Mutating a minibinder against ResA

The target is the bacterial thiol-disulfide oxidoreductase ResA.

Target sequence: MVLSFGNIGNPFWTREVQFLEKLHQQYASKGVVIVAVALDADRQAVKAFVEKYKLTLPVTVDNEKLTGAELYRVTALPTTIFTDRAHKVTLRQIGFSKQHEKLFEQEIQKLAQ

Starting binder sequence: MTVKEIRELMDKLFNVREKPSRSDAESILRILERELKKAEGDMRDYIEDAITMAKAMLKSMEQ

Structure prediction before any mutation:
Amino acid sequence: MVLSFGNIGNPFWTREVQFLEKLHQQYASKGVVIVAVALDADRQAVKAFVEKYKLTLPVTVDNEKLTGAELYRVTALPTTIFTDRAHKVTLRQIGFSKQHEKLFEQEIQKLAQ
Amino acid sequence: MTVKEIRELMDKLFNVREKPSRSDAESILRILERELKKAEGDMRDYIEDAITMAKAMLKSMEQ
Repeated sequence: MVLSFGNIGNPFWTREVQFLEKLHQQYASKGVVIVAVALDADRQAVKAFVEKYKLTLPVTVDNEKLTGAELYRVTALPTTIFTDRAHKVTLRQIGFSKQHEKLFEQEIQKLAQ
Repeated sequence: MTVKEIRELMDKLFNVREKPSRSDAESILRILERELKKAEGDMRDYIEDAITMAKAMLKSMEQ
């Protein structure tokens, strides 16, 4: 499972989520689950973001920090948590840039096995 | 249902020390779906997000 925590106003997270959407389309049929977790308070702004970028991966709004930011000790944004089928964390990535795209794809390829 | 109660269910669902069984995750989803039927206003949104996370966890346990 992949959990990406971020804010809609962060251009690095915007790029990450668009990249994760591509991986969602490629790997969803192979049992890889990807969720984008917006820590924003404005649900309508998050909804507009989803529509603007035509996202099909699940996107949740978690301004109350209900769904894992504290449990995974997320201290900076964006942060992306990768877990295996035994729910063990296999990668914790703080930040996102173009150089992390290969790392993410390689990790997702392992999780698809 | 309160925000605190949702947090407690999510803490169980994502517990890294005591990993939930599939049965535990299914029970959490069933509770959330039942509570969604009663919920109004912002509480519906919080429960729908929790359902999304519970379904994601259950899907990750498949195979």

All structures and binding outcomes here are computed predictions, so experiments could show something different.

The first candidate, Q63N, probably binds about as well as the starting design. At the binder's tail, Gln63 hydrogen-bonds to target Arg85, while the shorter asparagine finds no steady partner. That contact appears dispensable, but the starting design stays.

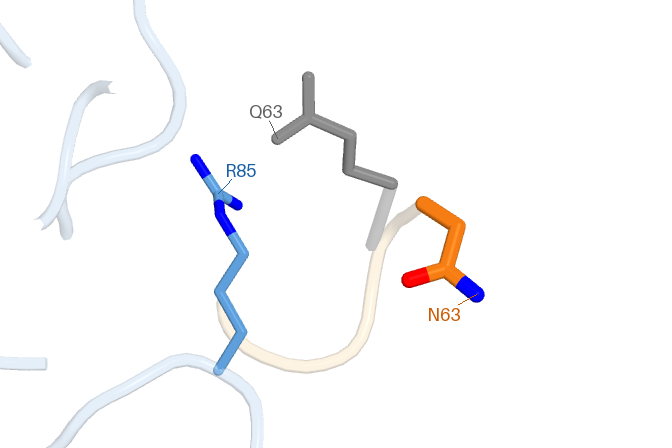
Q63N near target Arg85, with the old side chain gray, the new one orange and target residues blue. The close-ups each come from a single predicted structure, whose polar contacts are dashed; some don't hold up in repeat predictions, and the text doesn't count them.

The predicted outcome of R7F/R17K is a large loss of binding. In binder helix 1, Arg7 hydrogen-bonds to the backbone of target Glu64 and Lys65, which phenylalanine's side chain cannot do. The variant has no reliable pose. Since binder loop residue Arg17 has no steady contact, position 7 is the likelier cause.

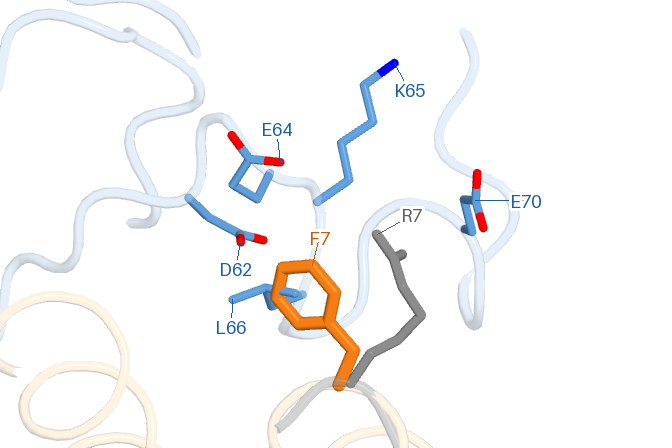
R7F overlaid on the earlier pose, near target Glu64, Lys65 and Leu66.

Compared with the starting design, K19P/M53F ranks lower for predicted binding. Proline in the binder's loop gives up lysine's contacts with target Ala86 and His87. In helix 3, Phe53 keeps target Thr60 but trades Thr67 for Val37. Either mutation could be responsible.

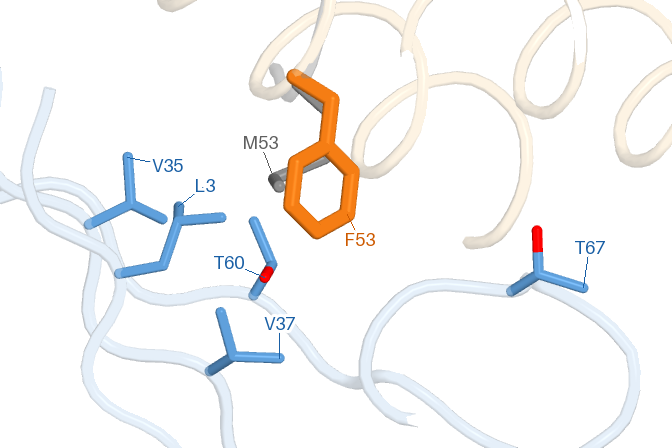
M53F among target Val37, Thr60 and Thr67.

For binding to ResA, D49H is predicted to be favorable. Asp49 in binder helix 3 forms a salt bridge with target Arg43. Histidine instead hydrogen-bonds to target Thr60, Asp62, Thr67 and the Val61 backbone, and rests against Leu66. A ring that both donates and accepts hydrogen bonds seems well suited to this polar patch. This becomes the best design so far.

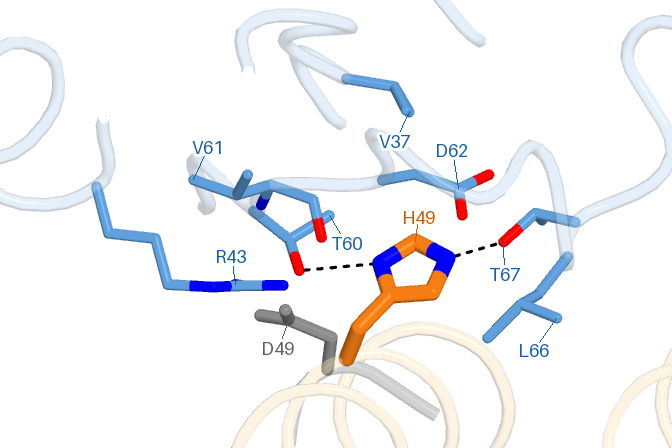
D49H with target Arg43, Thr60, Asp62 and Thr67.

Versus the best design so far, R7A/Y46F is probably a much weaker binder. Alanine removes the binder arginine that bonds to the target's Glu64 backbone. Phenylalanine removes the hydroxyl from helix 3 residue Tyr46, which lies against target Glu64 and Leu66. No dependable pose emerges, perhaps because both mutations disturb the hold on one target loop.

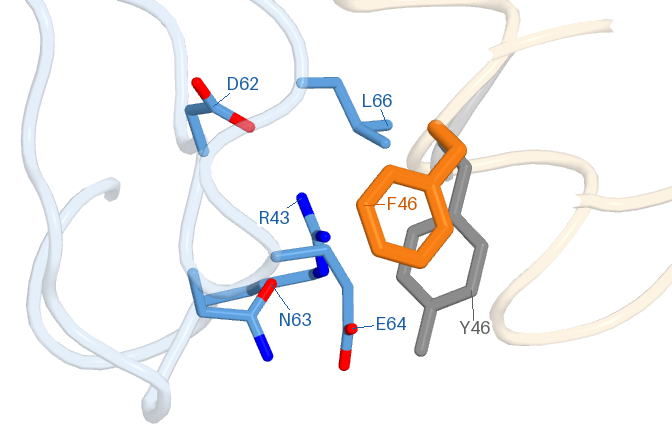
Y46F overlaid on the earlier pose, near target Glu64 and Leu66.

H49G brings a large predicted loss of binding. Glycine only grazes target Thr60, and the histidine's hydrogen bonds vanish. This single mutation supports the idea that binder His49 anchors the interface.

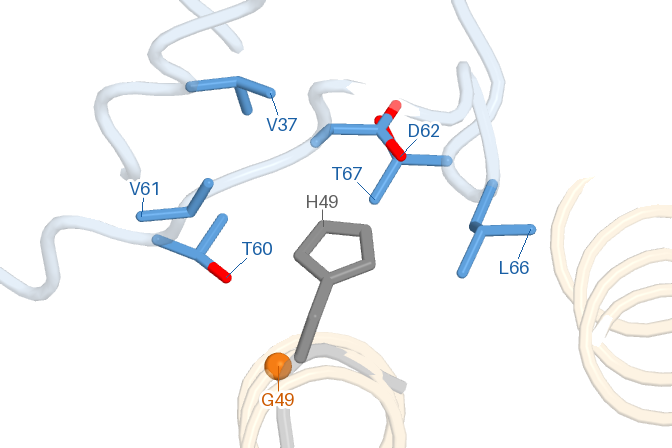
H49G with target Thr60, Asp62 and Thr67.

Against the best design so far, H49I ranks far lower for predicted binding. Isoleucine offers bulk but no side-chain hydrogen bonds to target Thr60, Asp62 or Thr67, and the binder cannot be placed with confidence. Filling this space is apparently not enough.

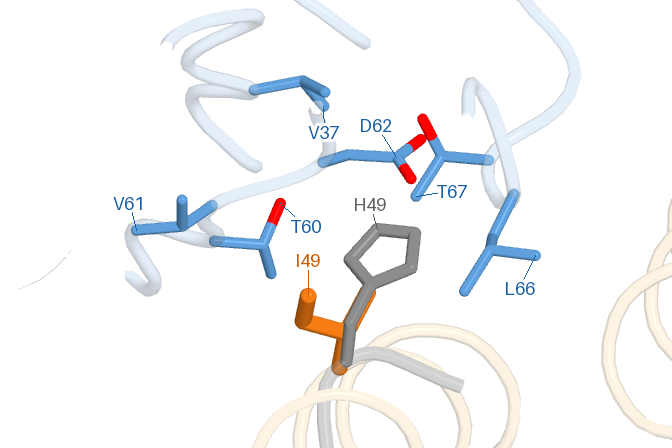
H49I with target Thr60, Asp62 and Leu66.

F14Y/A56L is modelled as strongly unfavorable. Phe14 in binder helix 1 sits against target Met1, Leu3, Thr67 and Tyr72, while Ala56 in helix 3 brushes target Met1, Val33 and Val35. The added hydroxyl or the larger leucine may crowd these mostly nonpolar surroundings, though there is no trustworthy pose to check.

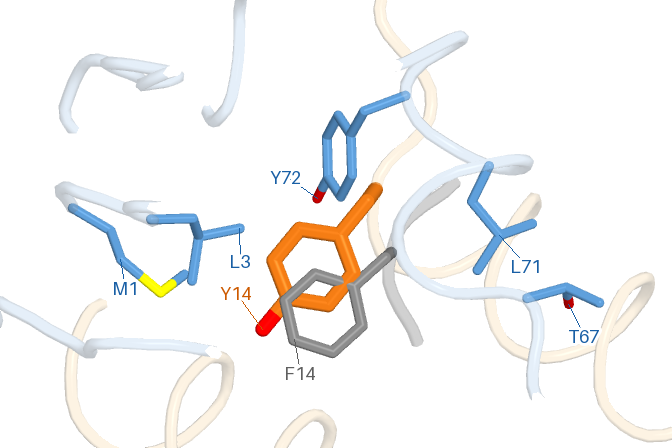
F14Y among target Met1, Leu3, Thr67 and Tyr72.

D45Y/M53F probably binds far more weakly than the best design so far. In binder helix 3, tyrosine cannot keep Asp45's salt bridge to target Arg43, and a rigid ring replaces the flexible Met53 beside target Leu3, Val37 and Thr67. The binder's placement becomes uncertain, and lost charge or poor fit could each explain it.

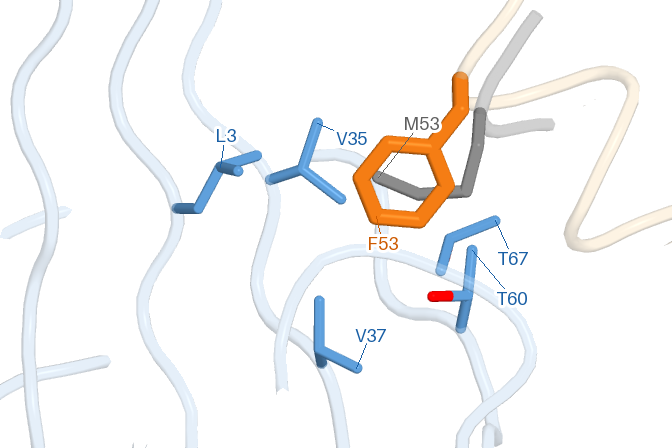
M53F near target Leu3, Val37 and Thr67.

The expected outcome of K59E is no real change in binding. At this helix 3 position, lysine and glutamate both lean on target Val33, suggesting that the carbon stem matters more than the charge. The binder keeps Lys59.

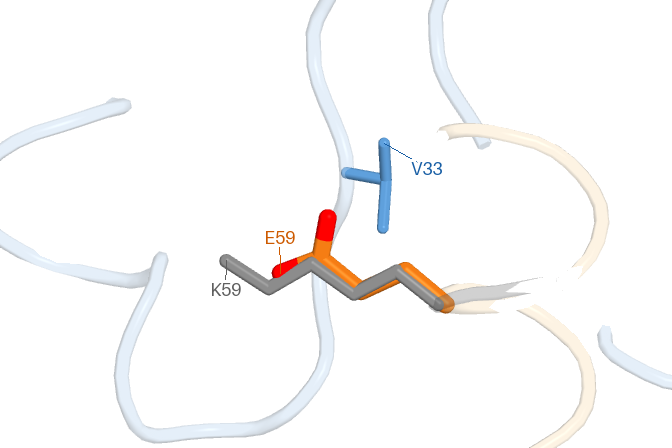
K59E beside target Val33.

Set against the best design so far, M10L/M53F ranks much lower for computed binding. Met10 in binder helix 1 touches target Leu66, and Met53 meets target Leu3, Val37 and Thr67. The variant finds no convincing pose, possibly because branched and aromatic side chains adapt less easily than methionine. M53F again has a companion mutation, so its own effect is unresolved.

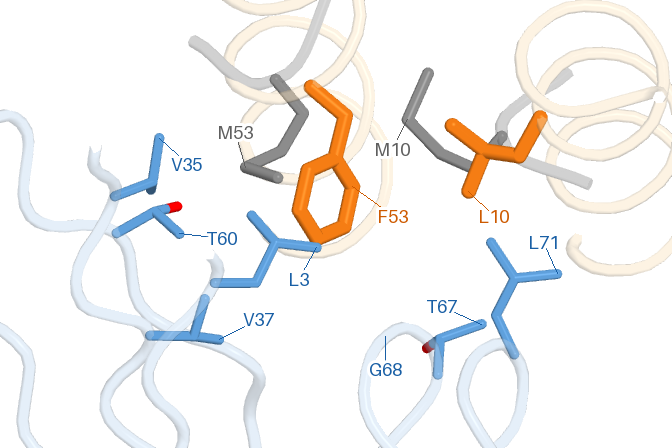
M53F and M10L near target Leu3, Val37, Thr67 and Leu71.

For R7M/D45E, the prediction is strongly unfavorable. Methionine lacks the donor groups with which binder Arg7 holds the target's Glu64 backbone. Glutamate keeps the charge facing target Arg43 but lengthens the side chain. The pose is again unreliable, which fits a need for Arg7 without isolating it.

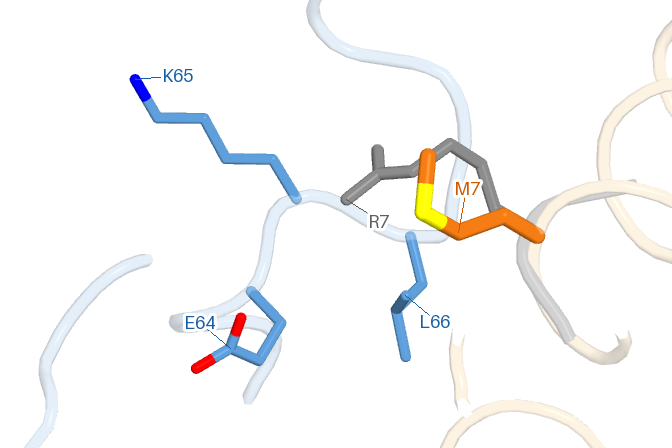
R7M overlaid on the earlier pose, near target Glu64, Lys65 and Leu66.

Versus the best design so far, F14I is probably the weaker binder. Isoleucine touches target Leu71 and Tyr72 but loses Met1, Leu3 and Thr67, and binder His49 loses its bond to target Asp62. A side chain that branches next to the backbone may reach this surface poorly.

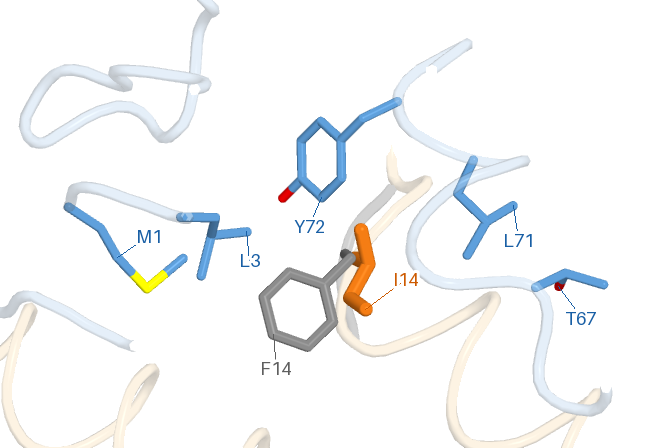
F14I with target Met1, Leu3, Leu71 and Tyr72.

The computed outcome of F14L/S60N is a gain in binding. Binder Leu14 keeps contact with target Thr67, and its backbone hydrogen-bonds to target Tyr72 and His87. In helix 3, Ser60 simply rests on target Met1, whereas Asn60 also bonds to the backbone of target Met1 and Asp84, plausibly through its amide's longer reach. These gains seem to outweigh losses such as the bond from binder His49 to target Asp62. Neither mutation can be credited alone, and both are carried forward.

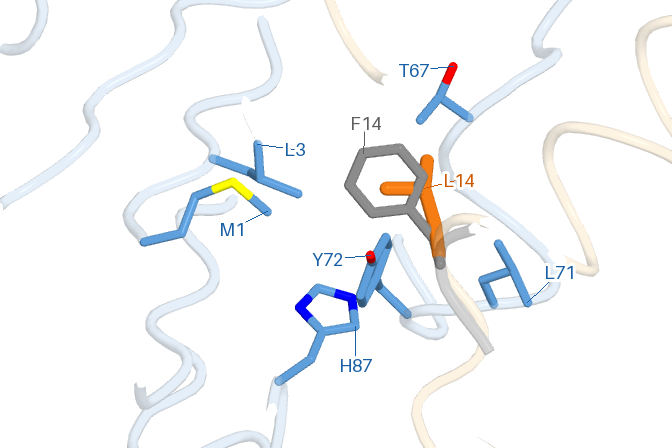
F14L with target Thr67, Tyr72 and His87.

Compared with this updated design, V16G/M53L ranks far lower for predicted binding. Glycine in the binder's loop loses valine's contacts with target Tyr72 and Val89, while position 53 shifts from target Leu3 to Thr67. Lost nonpolar packing at either site could contribute.

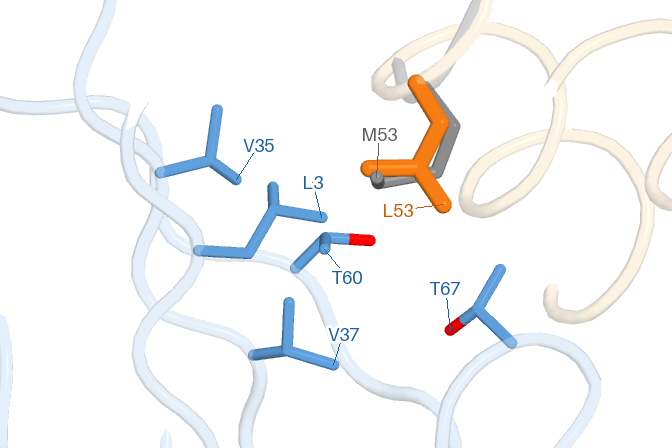
M53L near target Leu3 and Thr67.

D11S/A56Q is expected to be highly unfavorable for binding. Asp11 in binder helix 1 only skims target Leu71, and Ala56 lies close to target Met1, Val33 and Val35. No credible pose results. As with leucine earlier, glutamine may be too large for position 56, though neither is tested alone.

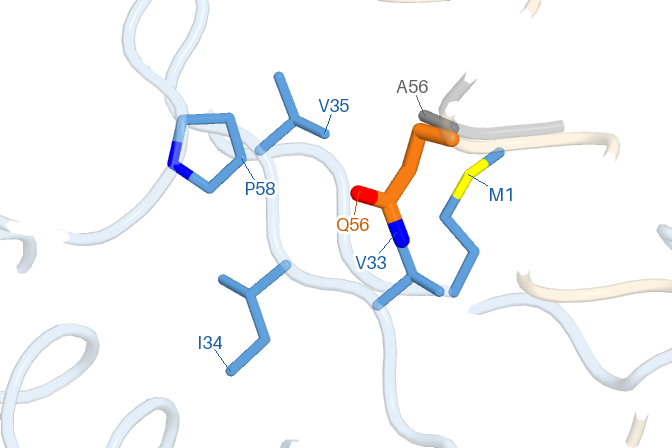
A56Q overlaid on the earlier pose, near target Met1, Val33 and Val35.

Versus the best design so far, V16G/M57A is probably the stronger binder. Both new residues touch the target only lightly: Gly16 gives up target Tyr72 and Val89, and Ala57 in helix 3 loses most of methionine's contact with target His87. Nearby, binder Leu14 loses its backbone bonds, but the backbone of binder Leu13 bonds to target His87, binder Asn15 meets target Leu71, and binder His49 regains target Asp62. Smaller side chains may let the binder settle differently. V16G also appears in the unsuccessful V16G/M53L, so that loss probably reflects M53L or the pairing. V16G and M57A are both kept.

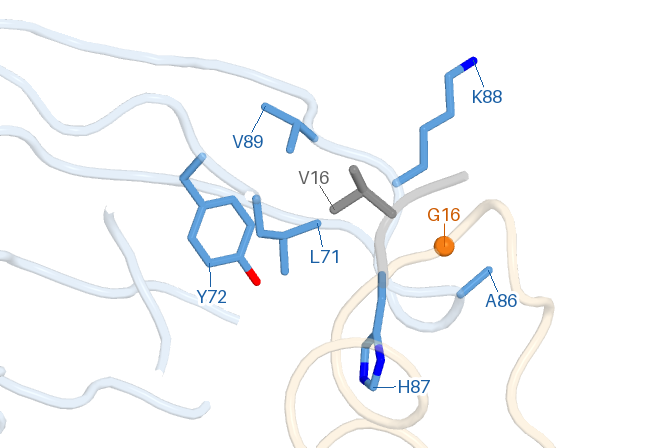
V16G near target Tyr72, Ala86, His87, Lys88 and Val89.

The best design overall is F14L/V16G/D49H/M57A/S60N. It ranks far above the start for predicted binding, and its interface is modelled with confidence.

Final sequence: MTVKEIRELMDKLLNGREKPSRSDAESILRILERELKKAEGDMRDYIEHAITMAKAALKNMEQ

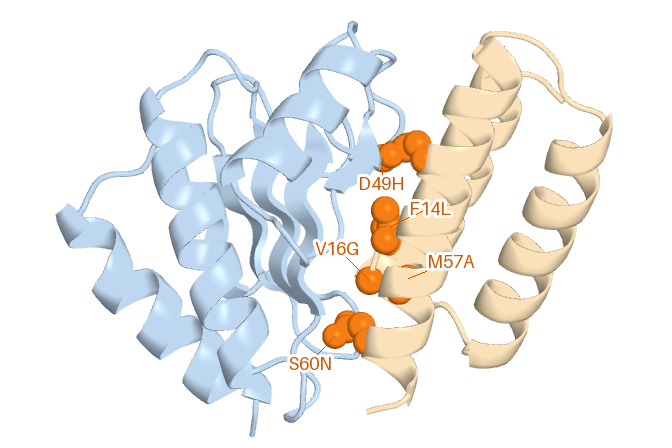
The final complex, with the target pale blue, the binder pale orange and side chains that differ from the start as orange spheres.

Against ResA, the predictions most clearly favor histidine at binder position 49, where it hydrogen-bonds to target Thr60, Asp62 and Thr67. Aspartate does worse there, and glycine and isoleucine far worse. They also favor two binder pairs: Leu14 against target Thr67 together with Asn60 bonding to the target backbone, and the small Gly16 and Ala57 near target His87.

On the less direct evidence of paired mutations, the predictions favor keeping binder Arg7 as a donor to the target's Glu64 backbone, Asp45 opposite target Arg43, a flexible Met53 against target Leu3, and a small residue at position 56. They argue against isoleucine at position 14 and against the combinations that put phenylalanine or leucine at 53. Binder positions 59 and 63 appear more forgiving, at least for the mutations tried.